Engineer: The target is a bacterial PhoU domain-containing protein: MLKVSASQRAAMSIAVDARRARELADAIHPELRAQGPDVMKAYAEDVAHGTILDTITQCYARGIRDKDQILNLCYIRFIINADVFKHESFAYILNNGLMHPYAKARHLILSFFAINAMRAGA
The starting design is a 94-residue minibinder: SKEELIKKFEEARANFAKNPNPNDYAKLMLKLLLELFEFMQEEEPGDPAAQKLIDDMRRTLEEADKGPSPEVQDEIDRLLDEARPILVRIHRER

A model of the two together, with the target as the first chain:
């Protein structure tokens, strides 16, 4: 084989993204356990890890690649105990392909924590 | 009031999805975050770092009202990114 086919390049790209997602999940998981939502304490290690990995994979599919945004979307997923990409309050933003990926993730994260800060106060 | 501000954040989320202009949204979100931080500063005054953030937000929004510019938009984006870890910390400390 003197050159790599389009099919082989696609498979290599998928493998690279899968490796990056696993590496990011390994980095994010202890960070969320240490300083994330208390509800994670009830999750088995492999269940929480799988949840984080699934969230990363869905973020990558939508062009959301910023580590801090992904960490916070994972945080939100554990708090609401639901897939943010399927939840009626969030999916319409995250799945909107006309919105810039960084901007829509930022909007969701900021509004979620702002509302939570106000509801949790006093 | 706190309840009125929550409604503004919820409405902004819904409106952004209908009309996804990221610059209009960024300005609106900064306005709402300024209201939130002013509310919180009234309850716990005297933090110079919090007051600096509030002052920067006010100044930047005043410049934004004079018209769009790339420099003002960059500052809005920076302030939004600066506000995020503060909001997450408040959530964790509750």
């Amino acid at each position: 084989m003197l050159k790599v086919s389009a099919s082989q390049r696609a498979a290599m790209s998928i493998a690279v993204d899968a490796r990056r997602a696993r590496e990011l999940a390994d980095a994010i998981h202890p960070e969320l356990r240490a300083q994330g939502p208390d509800v994670m304490k009830a999750y088995a290690e492999d269940v929480a890890h799988g949840t984080i990995l699934d969230t990363i994979t869905q973020c990558y599919a939508r062009g959301i690649r910023d580590k801090d945004q992904i960490l916070n979307l994972c945080y939100i997923r554990f708090i609401i105990n639901a897939d943010v990409f399927k939840h009626e309050s969030f999916a319409y933003i995250l799945n909107n392909g006309l919105m810039h990926p960084y901007a829509k993730a930022r909007h969701l994260i900021l509004s979620f924590f702002a509302i939570n800060a106000m509801r949790a106060g006093a | 009031s706190k309840e009125e501000l929550i409604k503004k954040f919820e409405e902004a989320r819904a409106n952004f999805a209908k009309n996804p202009n990221p610059n209009d949204y960024a300005k609106l979100m900064l306005k709402l975050l300024l209201e939130l931080f002013e509310f919180m500063q009234e309850e716990e005054p005297g933090d110079p770092a919090a007051q600096k953030l509030i002052d920067d937000m006010r100044r930047t929004l005043e410049e934004a009202d004079k018209g769009p510019s790339p420099e003002v938009q960059d500052e809005i984006d920076r302030l939004l990114d600066e506000a995020r870890p503060i909001l997450v910390r408040i959530h964790r400390e509750r």
How does it sit?

Analyst: All structures and binding outcomes here are computed, not measured. The binder's first helix lays I6, F9, R13 and F16 along the target from R119 to M99. Its second contributes M29, L33 and L36 around target L110 and A114. Its fourth, from D77 to R92, follows target R106, L110 and F113.

Engineer: What do the replacements R13L and V88I do?

Analyst: This candidate is predicted to bind better and becomes the best design so far. L13 gives up arginine's hydrogen bond to target S111 but keeps I93 and H107 and adds L108, plausibly suiting that largely nonpolar patch. I88 holds target F113 and loses Y75. Neither replacement can be credited alone.

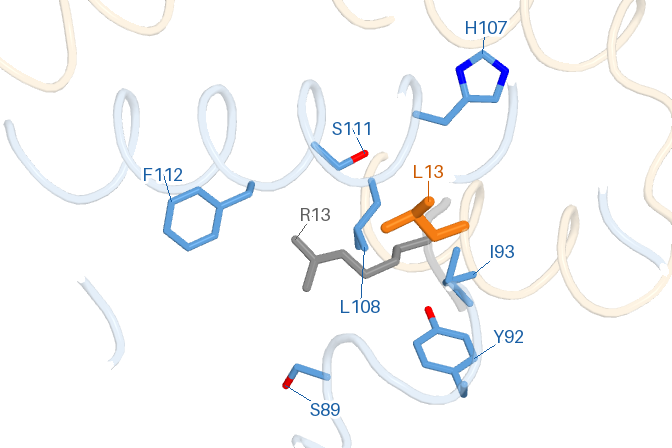
R13L near target I93, H107, L108 and S111, with the old side chain gray, the new one orange and the target's residues blue. Here and below, any dashes link polar atoms that lie close in one sampled model; a bond that most other predictions lack is treated as absent in the text.

Engineer: Building on that, what about D77N, R84Y and L87W?

Analyst: Predicted binding is much weaker. In the fourth helix, the neutral replacements at 77 and 84 give up salt bridges to target R106 and D68. W87 reaches beyond target A114 to L110, F113 and A117, but that apparently cannot compensate.

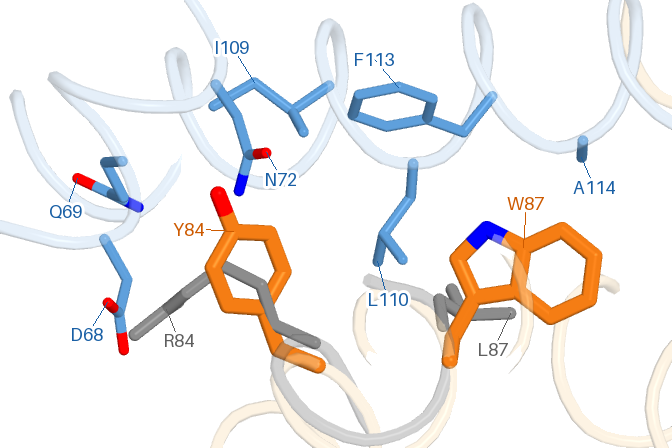
R84Y and L87W near target D68, L110 and F113, with the old binder laid onto the new pose.

Engineer: And F9W, F16Y and L80Q?

Analyst: The candidate is predicted to bind worse. W9 keeps phenylalanine's partners and hydrogen-bonds to target S111. However, Y16 loses target A103 and K104, Q80 loses R106, and binder L13 slips off H107 and L108. Looser nonpolar packing may be the cost.

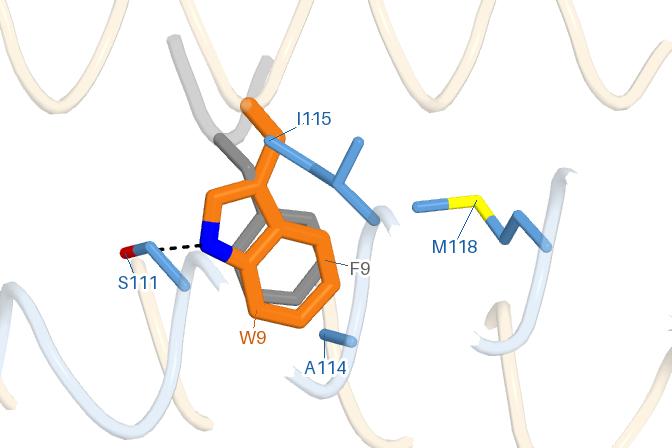
F9W beside target S111, A114, I115 and M118.

Engineer: How do P20T and L87A fare?

Analyst: They leave the binder far less likely to bind, by the model. In the loop after the first helix, proline touches target L98 and M99, while threonine keeps only L98. A87 loses target A114 and only grazes F113. Both probably leave nonpolar surface uncovered.

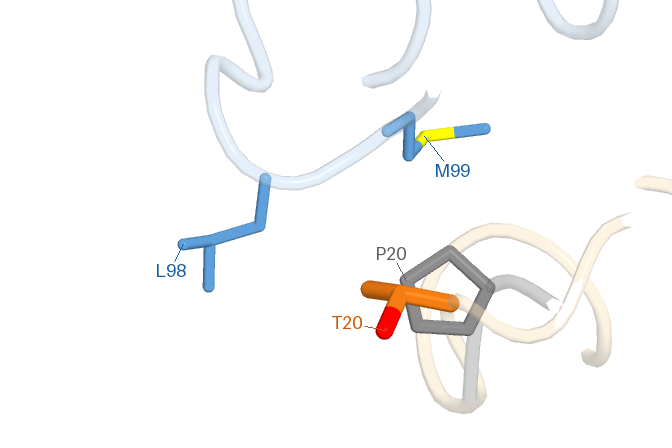
P20T beside target L98 and M99.

Engineer: What comes of L13I, A17N and L33F?

Analyst: This one is predicted to bind much more weakly. Isoleucine, branching closer to the backbone, misses target L108. N17, late in the first helix, hydrogen-bonds to target Y92 and N96, and F33 adds A114. Yet binder P20, M29 and R84 lose their hold on target M99, L110 and D68, respectively, suggesting a disturbed fit.

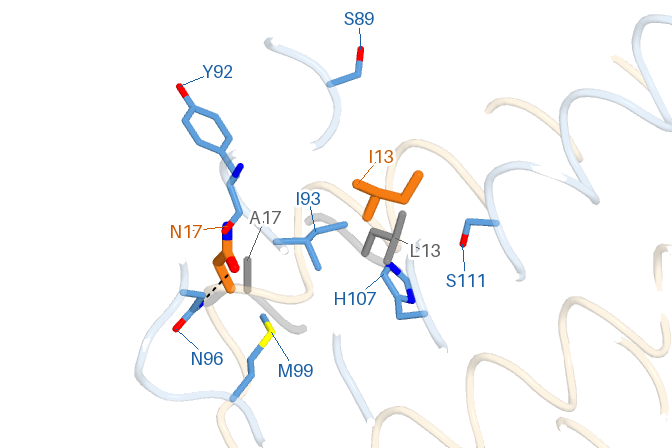
L13I and A17N near target Y92, I93, N96 and H107.

Engineer: What about A17L with I88L?

Analyst: Predicted binding is far weaker. L17 adds target I93 and M99 but loses alanine's backbone hydrogen bond to N96, while L88 adds Y75. Binder F9 and L13 both leave target S111, so the bulk at 17 may displace the first helix.

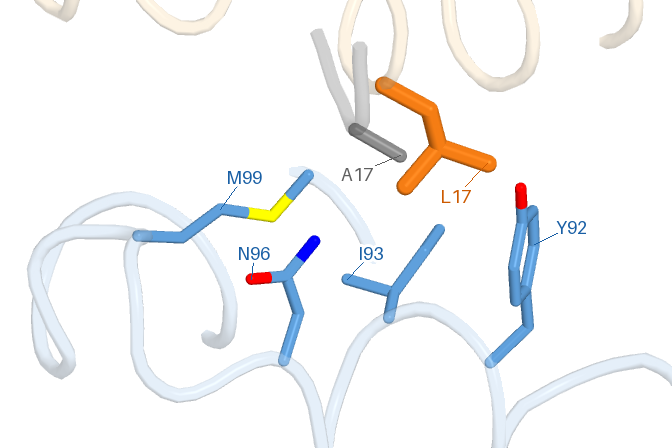
A17L among target Y92, I93, N96 and M99.

Engineer: And E10D, A14V and I88T?

Analyst: The binder is predicted to bind more weakly. D10 keeps its charge but loses the salt bridge to target R119, presumably because it is shorter. V14, in the same helix, settles against target Y92. T88 still meets target F113, though with a more polar surface.

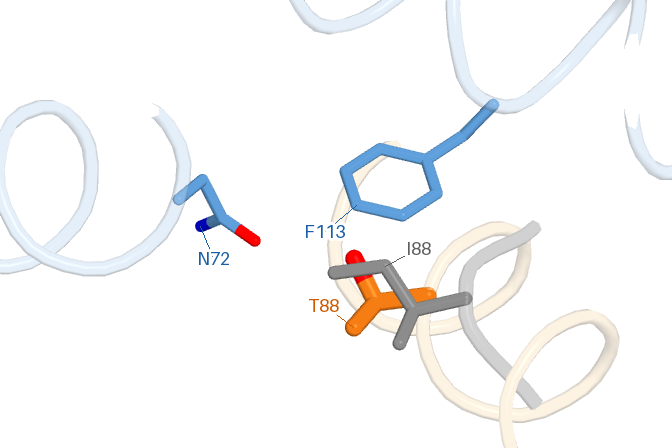
I88T near target N72 and F113.

Engineer: What happens with L5D and L80V?

Analyst: Binding becomes much less likely, by the model, and no reliable arrangement emerges, so the new contacts are unknown. L5, early in the first helix, covers target M118, while L80 lies against R106 and L110. A charge at the former and shorter reach at the latter could each hurt.

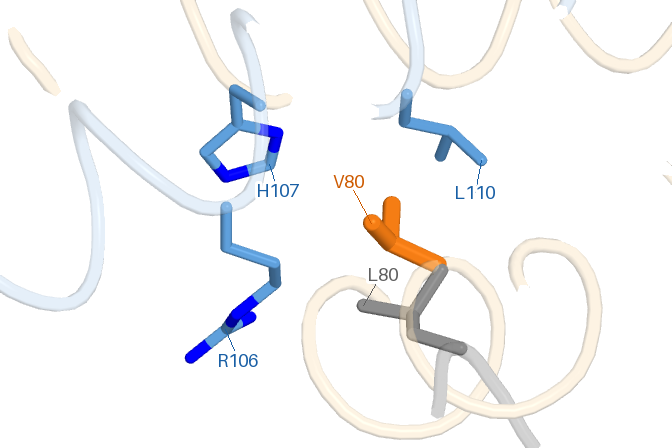
L80V near target R106, H107 and L110.

Engineer: How about A17M, D77E and D81N?

Analyst: The candidate is predicted to bind far worse. E77 preserves the salt bridge to target R106, and position 81 stays at the fringe of the interface. M17 gains target M99 but loses the backbone bond to N96, and binder L13 leaves L108. Crowding at 17 is again plausible.

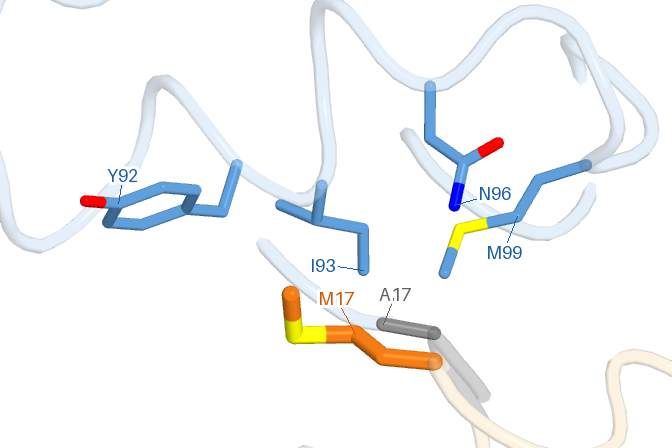
A17M among target Y92, I93, N96 and M99.

Engineer: What do F9Y, M29Q and L87W give?

Analyst: Much weaker predicted binding, with no dependable placement on the target. The original residues cover its S111 to M118 stretch, plus H107 and L110. Added polarity at 9 and 29 or bulk at 87 might spoil that packing, but there are no trustworthy new contacts to settle it.

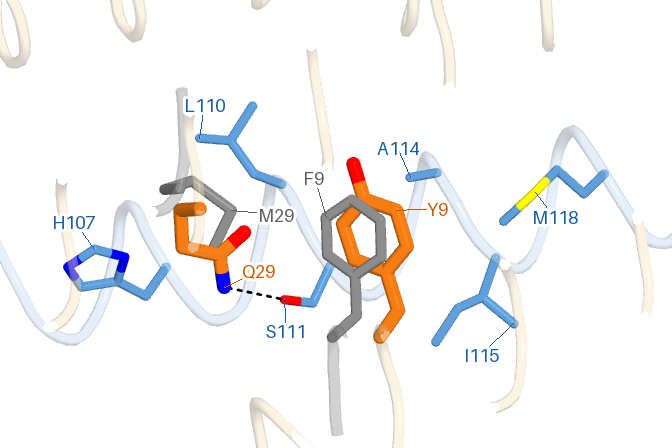
F9Y and M29Q near target H107, L110, A114 and M118.

Engineer: And F16K with D77N?

Analyst: That pair is predicted to bind worse. F16 rests against target M99, A103, K104 and H107, whereas lysine turns toward Y92 and I93, perhaps repelled by K104. N77 reduces the salt bridge with target R106 to a hydrogen bond, probably a weaker attachment.

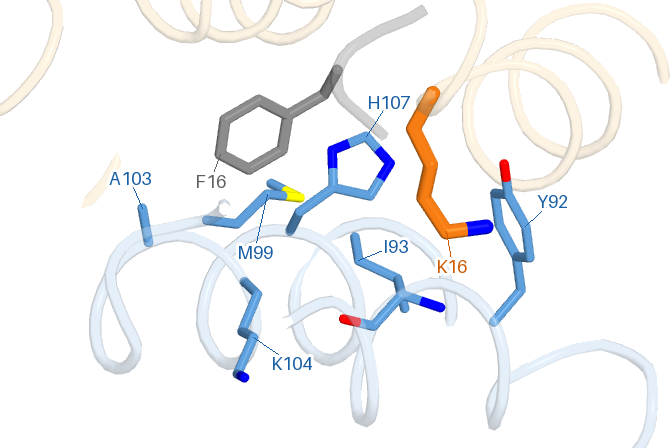
F16K near target Y92, I93, M99, K104 and H107.

Engineer: What about F9H and L80E?

Analyst: Predicted binding is much weaker. H9 hydrogen-bonds to target S111 but abandons A114 and M118. E80 keeps target L110 and forms a salt bridge with R106. These polar gains seem a poor exchange for hydrophobic cover.

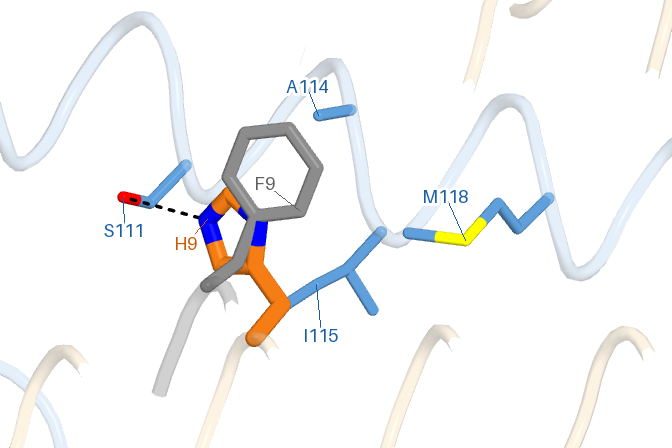
F9H beside target S111, A114, I115 and M118.

Engineer: How do A12N, D81H and H91Y fare?

Analyst: This candidate is predicted to bind more tightly and becomes the best design so far. Near the fourth helix's end, Y91 keeps target F113 and trades Y75 for I79, N116 and A117. Position 12, in the first helix, has no lasting target contact before or after, and H81 only brushes target D68. The larger aromatic ring at 91 is the likeliest explanation, though it is not isolated.

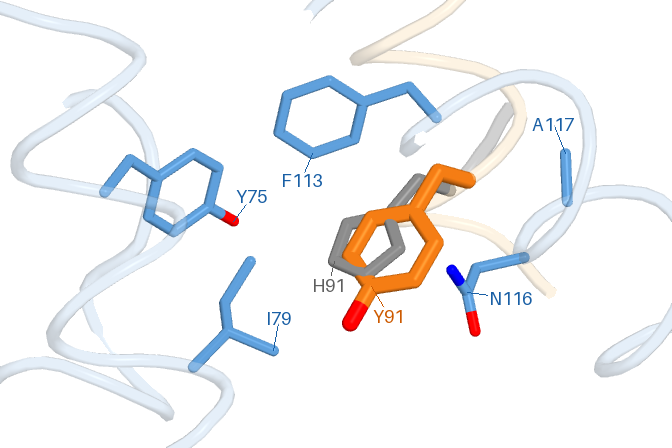
H91Y among target Y75, I79, F113, N116 and A117.

Engineer: With those carried forward, what about E10K, L33P and L36F?

Analyst: The binder is far less likely to bind, by the model, and has no credible pose. K10 puts a positive charge where glutamate pairs with target R119. Proline could break the second helix where L33 meets target L110, and F36 may crowd A114 and M118. Any could contribute.

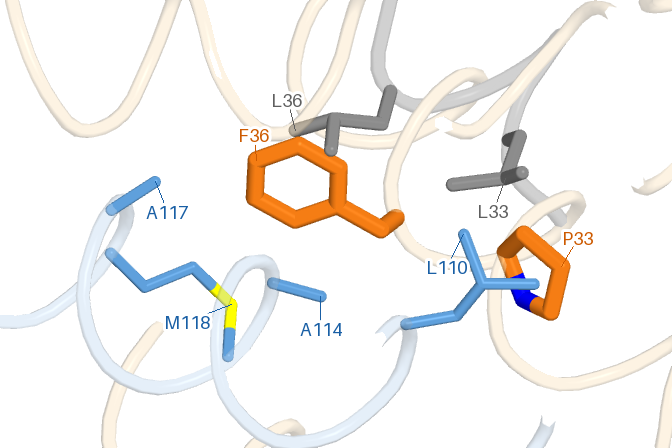
L36F and L33P near target L110, A114 and M118.

Engineer: And I6V, F9Y and A17F?

Analyst: They are predicted to bind much worse. The shorter V6 loses target I115 and R119, keeping M118, while Y9 retains its partners and adds S111. F17 spreads onto target I93 but loses the backbone bond to N96. Binder P20 also leaves target L98 and M99, as though the large ring props the loop away.

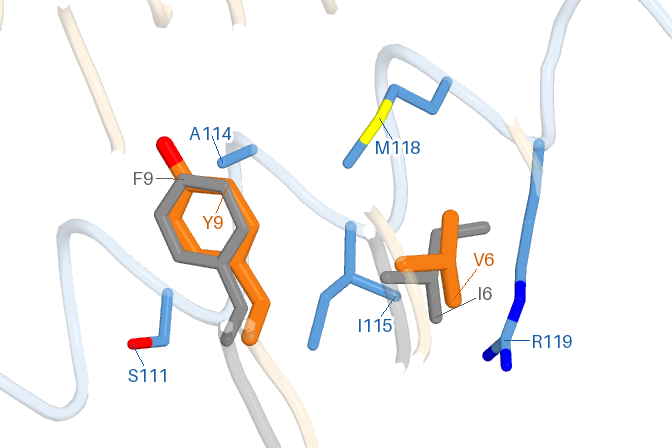
F9Y and I6V near target A114, I115, M118 and R119.

Engineer: What do Y91L and R94Q do?

Analyst: Predicted binding is weaker. L91 keeps target F113 and N116 but loses I79 and A117, which supports a role for tyrosine's reach. At the binder's tail, Q94 turns a glancing approach into contact with target A120 and a hydrogen bond to G121's backbone, apparently too little to compensate.

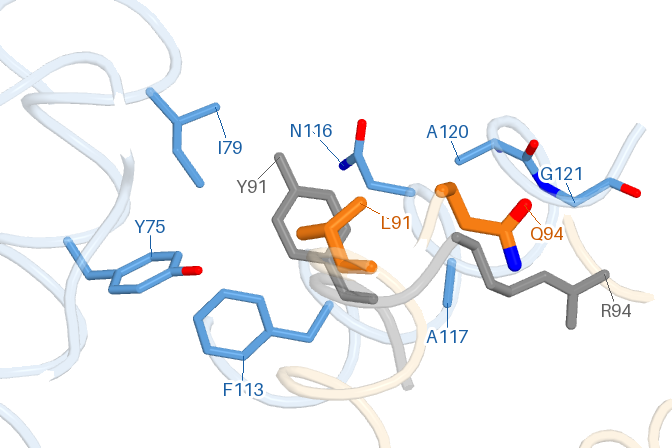
Y91L and R94Q near target I79, F113, A117, A120 and G121.

Engineer: How about A14R and F16Y?

Analyst: Predicted binding is about the same, so the best design so far stays. R14, like alanine, only skims target Y92. Y16 keeps target M99 and H107 and exchanges A103 for K104. Tyrosine seems tolerable here, suggesting the earlier loss involving F16Y owes more to F9W or L80Q.

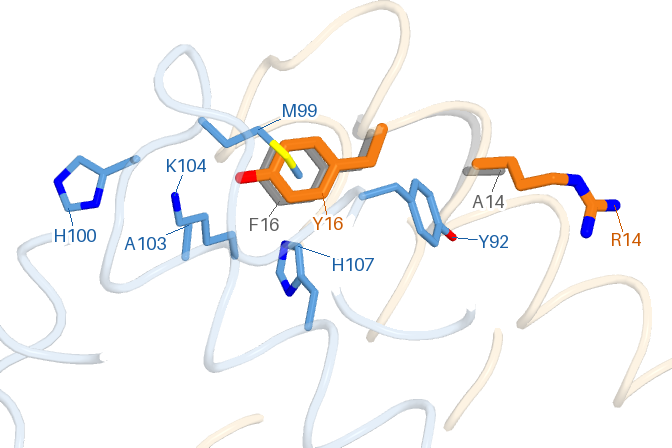
F16Y and A14R near target Y92, M99, A103, K104 and H107.

Engineer: And F9M, P20F and R92T?

Analyst: This candidate is predicted to bind far more weakly. M9 loses target M118, and T92 loses the hydrogen bond to target Q35's backbone. F20 keeps target L98 and M99, but binder L13 loses L108 and A17 its bond to N96. Losing the ring at 9 or proline's rigidity may unsettle the first helix.

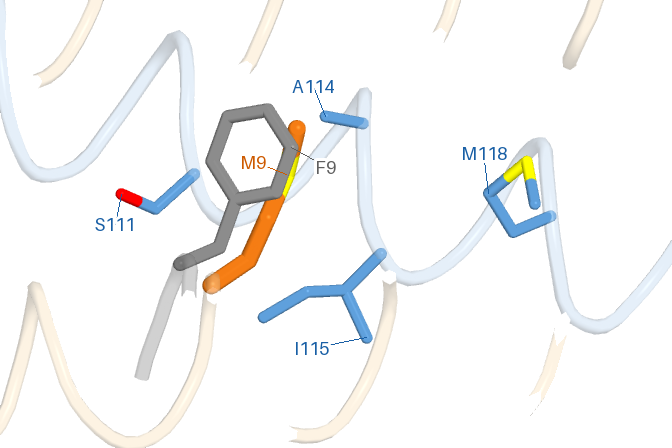
F9M beside target S111, A114, I115 and M118.

Engineer: Which design comes out best overall?

Analyst: The one carrying A12N, R13L, D81H, V88I and H91Y. It is predicted to bind better than the start, with a confidently modelled interface.
Its sequence is: SKEELIKKFEENLANFAKNPNPNDYAKLMLKLLLELFEFMQEEEPGDPAAQKLIDDMRRTLEEADKGPSPEVQDEIDRLLHEARPILIRIYRER

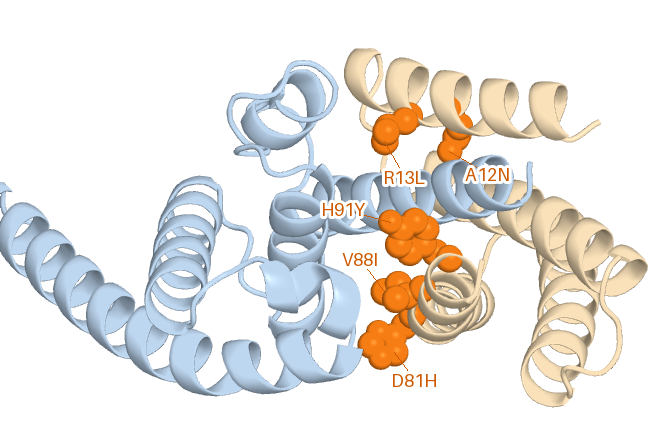
The final complex, with the target pale blue, the binder pale orange and side chains that differ from the start as orange spheres.

Engineer: What does this target want from a binder?

Analyst: The predictions favor hydrophobic cover along its helix from H107 to M118, though the replacements come in groups, so individual preferences are inferred. On the binder, that means L5, I6 and F9 around target I115 and M118, leucine at 13 against I93 and L108, and an aromatic ring at 16 by M99 and H107. Binder M29, L33, L36, L80 and L87 cover target L110 and A114, while I88 and Y91 meet F113, the tyrosine also reaching I79 and A117. Small A17 and rigid P20 suit the target's N96 to M99 loop.

Around that core, the predictions favor binder E10, D77 and R84 pairing with target R119, R106 and D68. They disfavor breaking those pairs, enlarging 17, replacing F9, putting proline in the second helix, and shortening the nonpolar core residues or making them polar, even where a new hydrogen bond or salt bridge appears.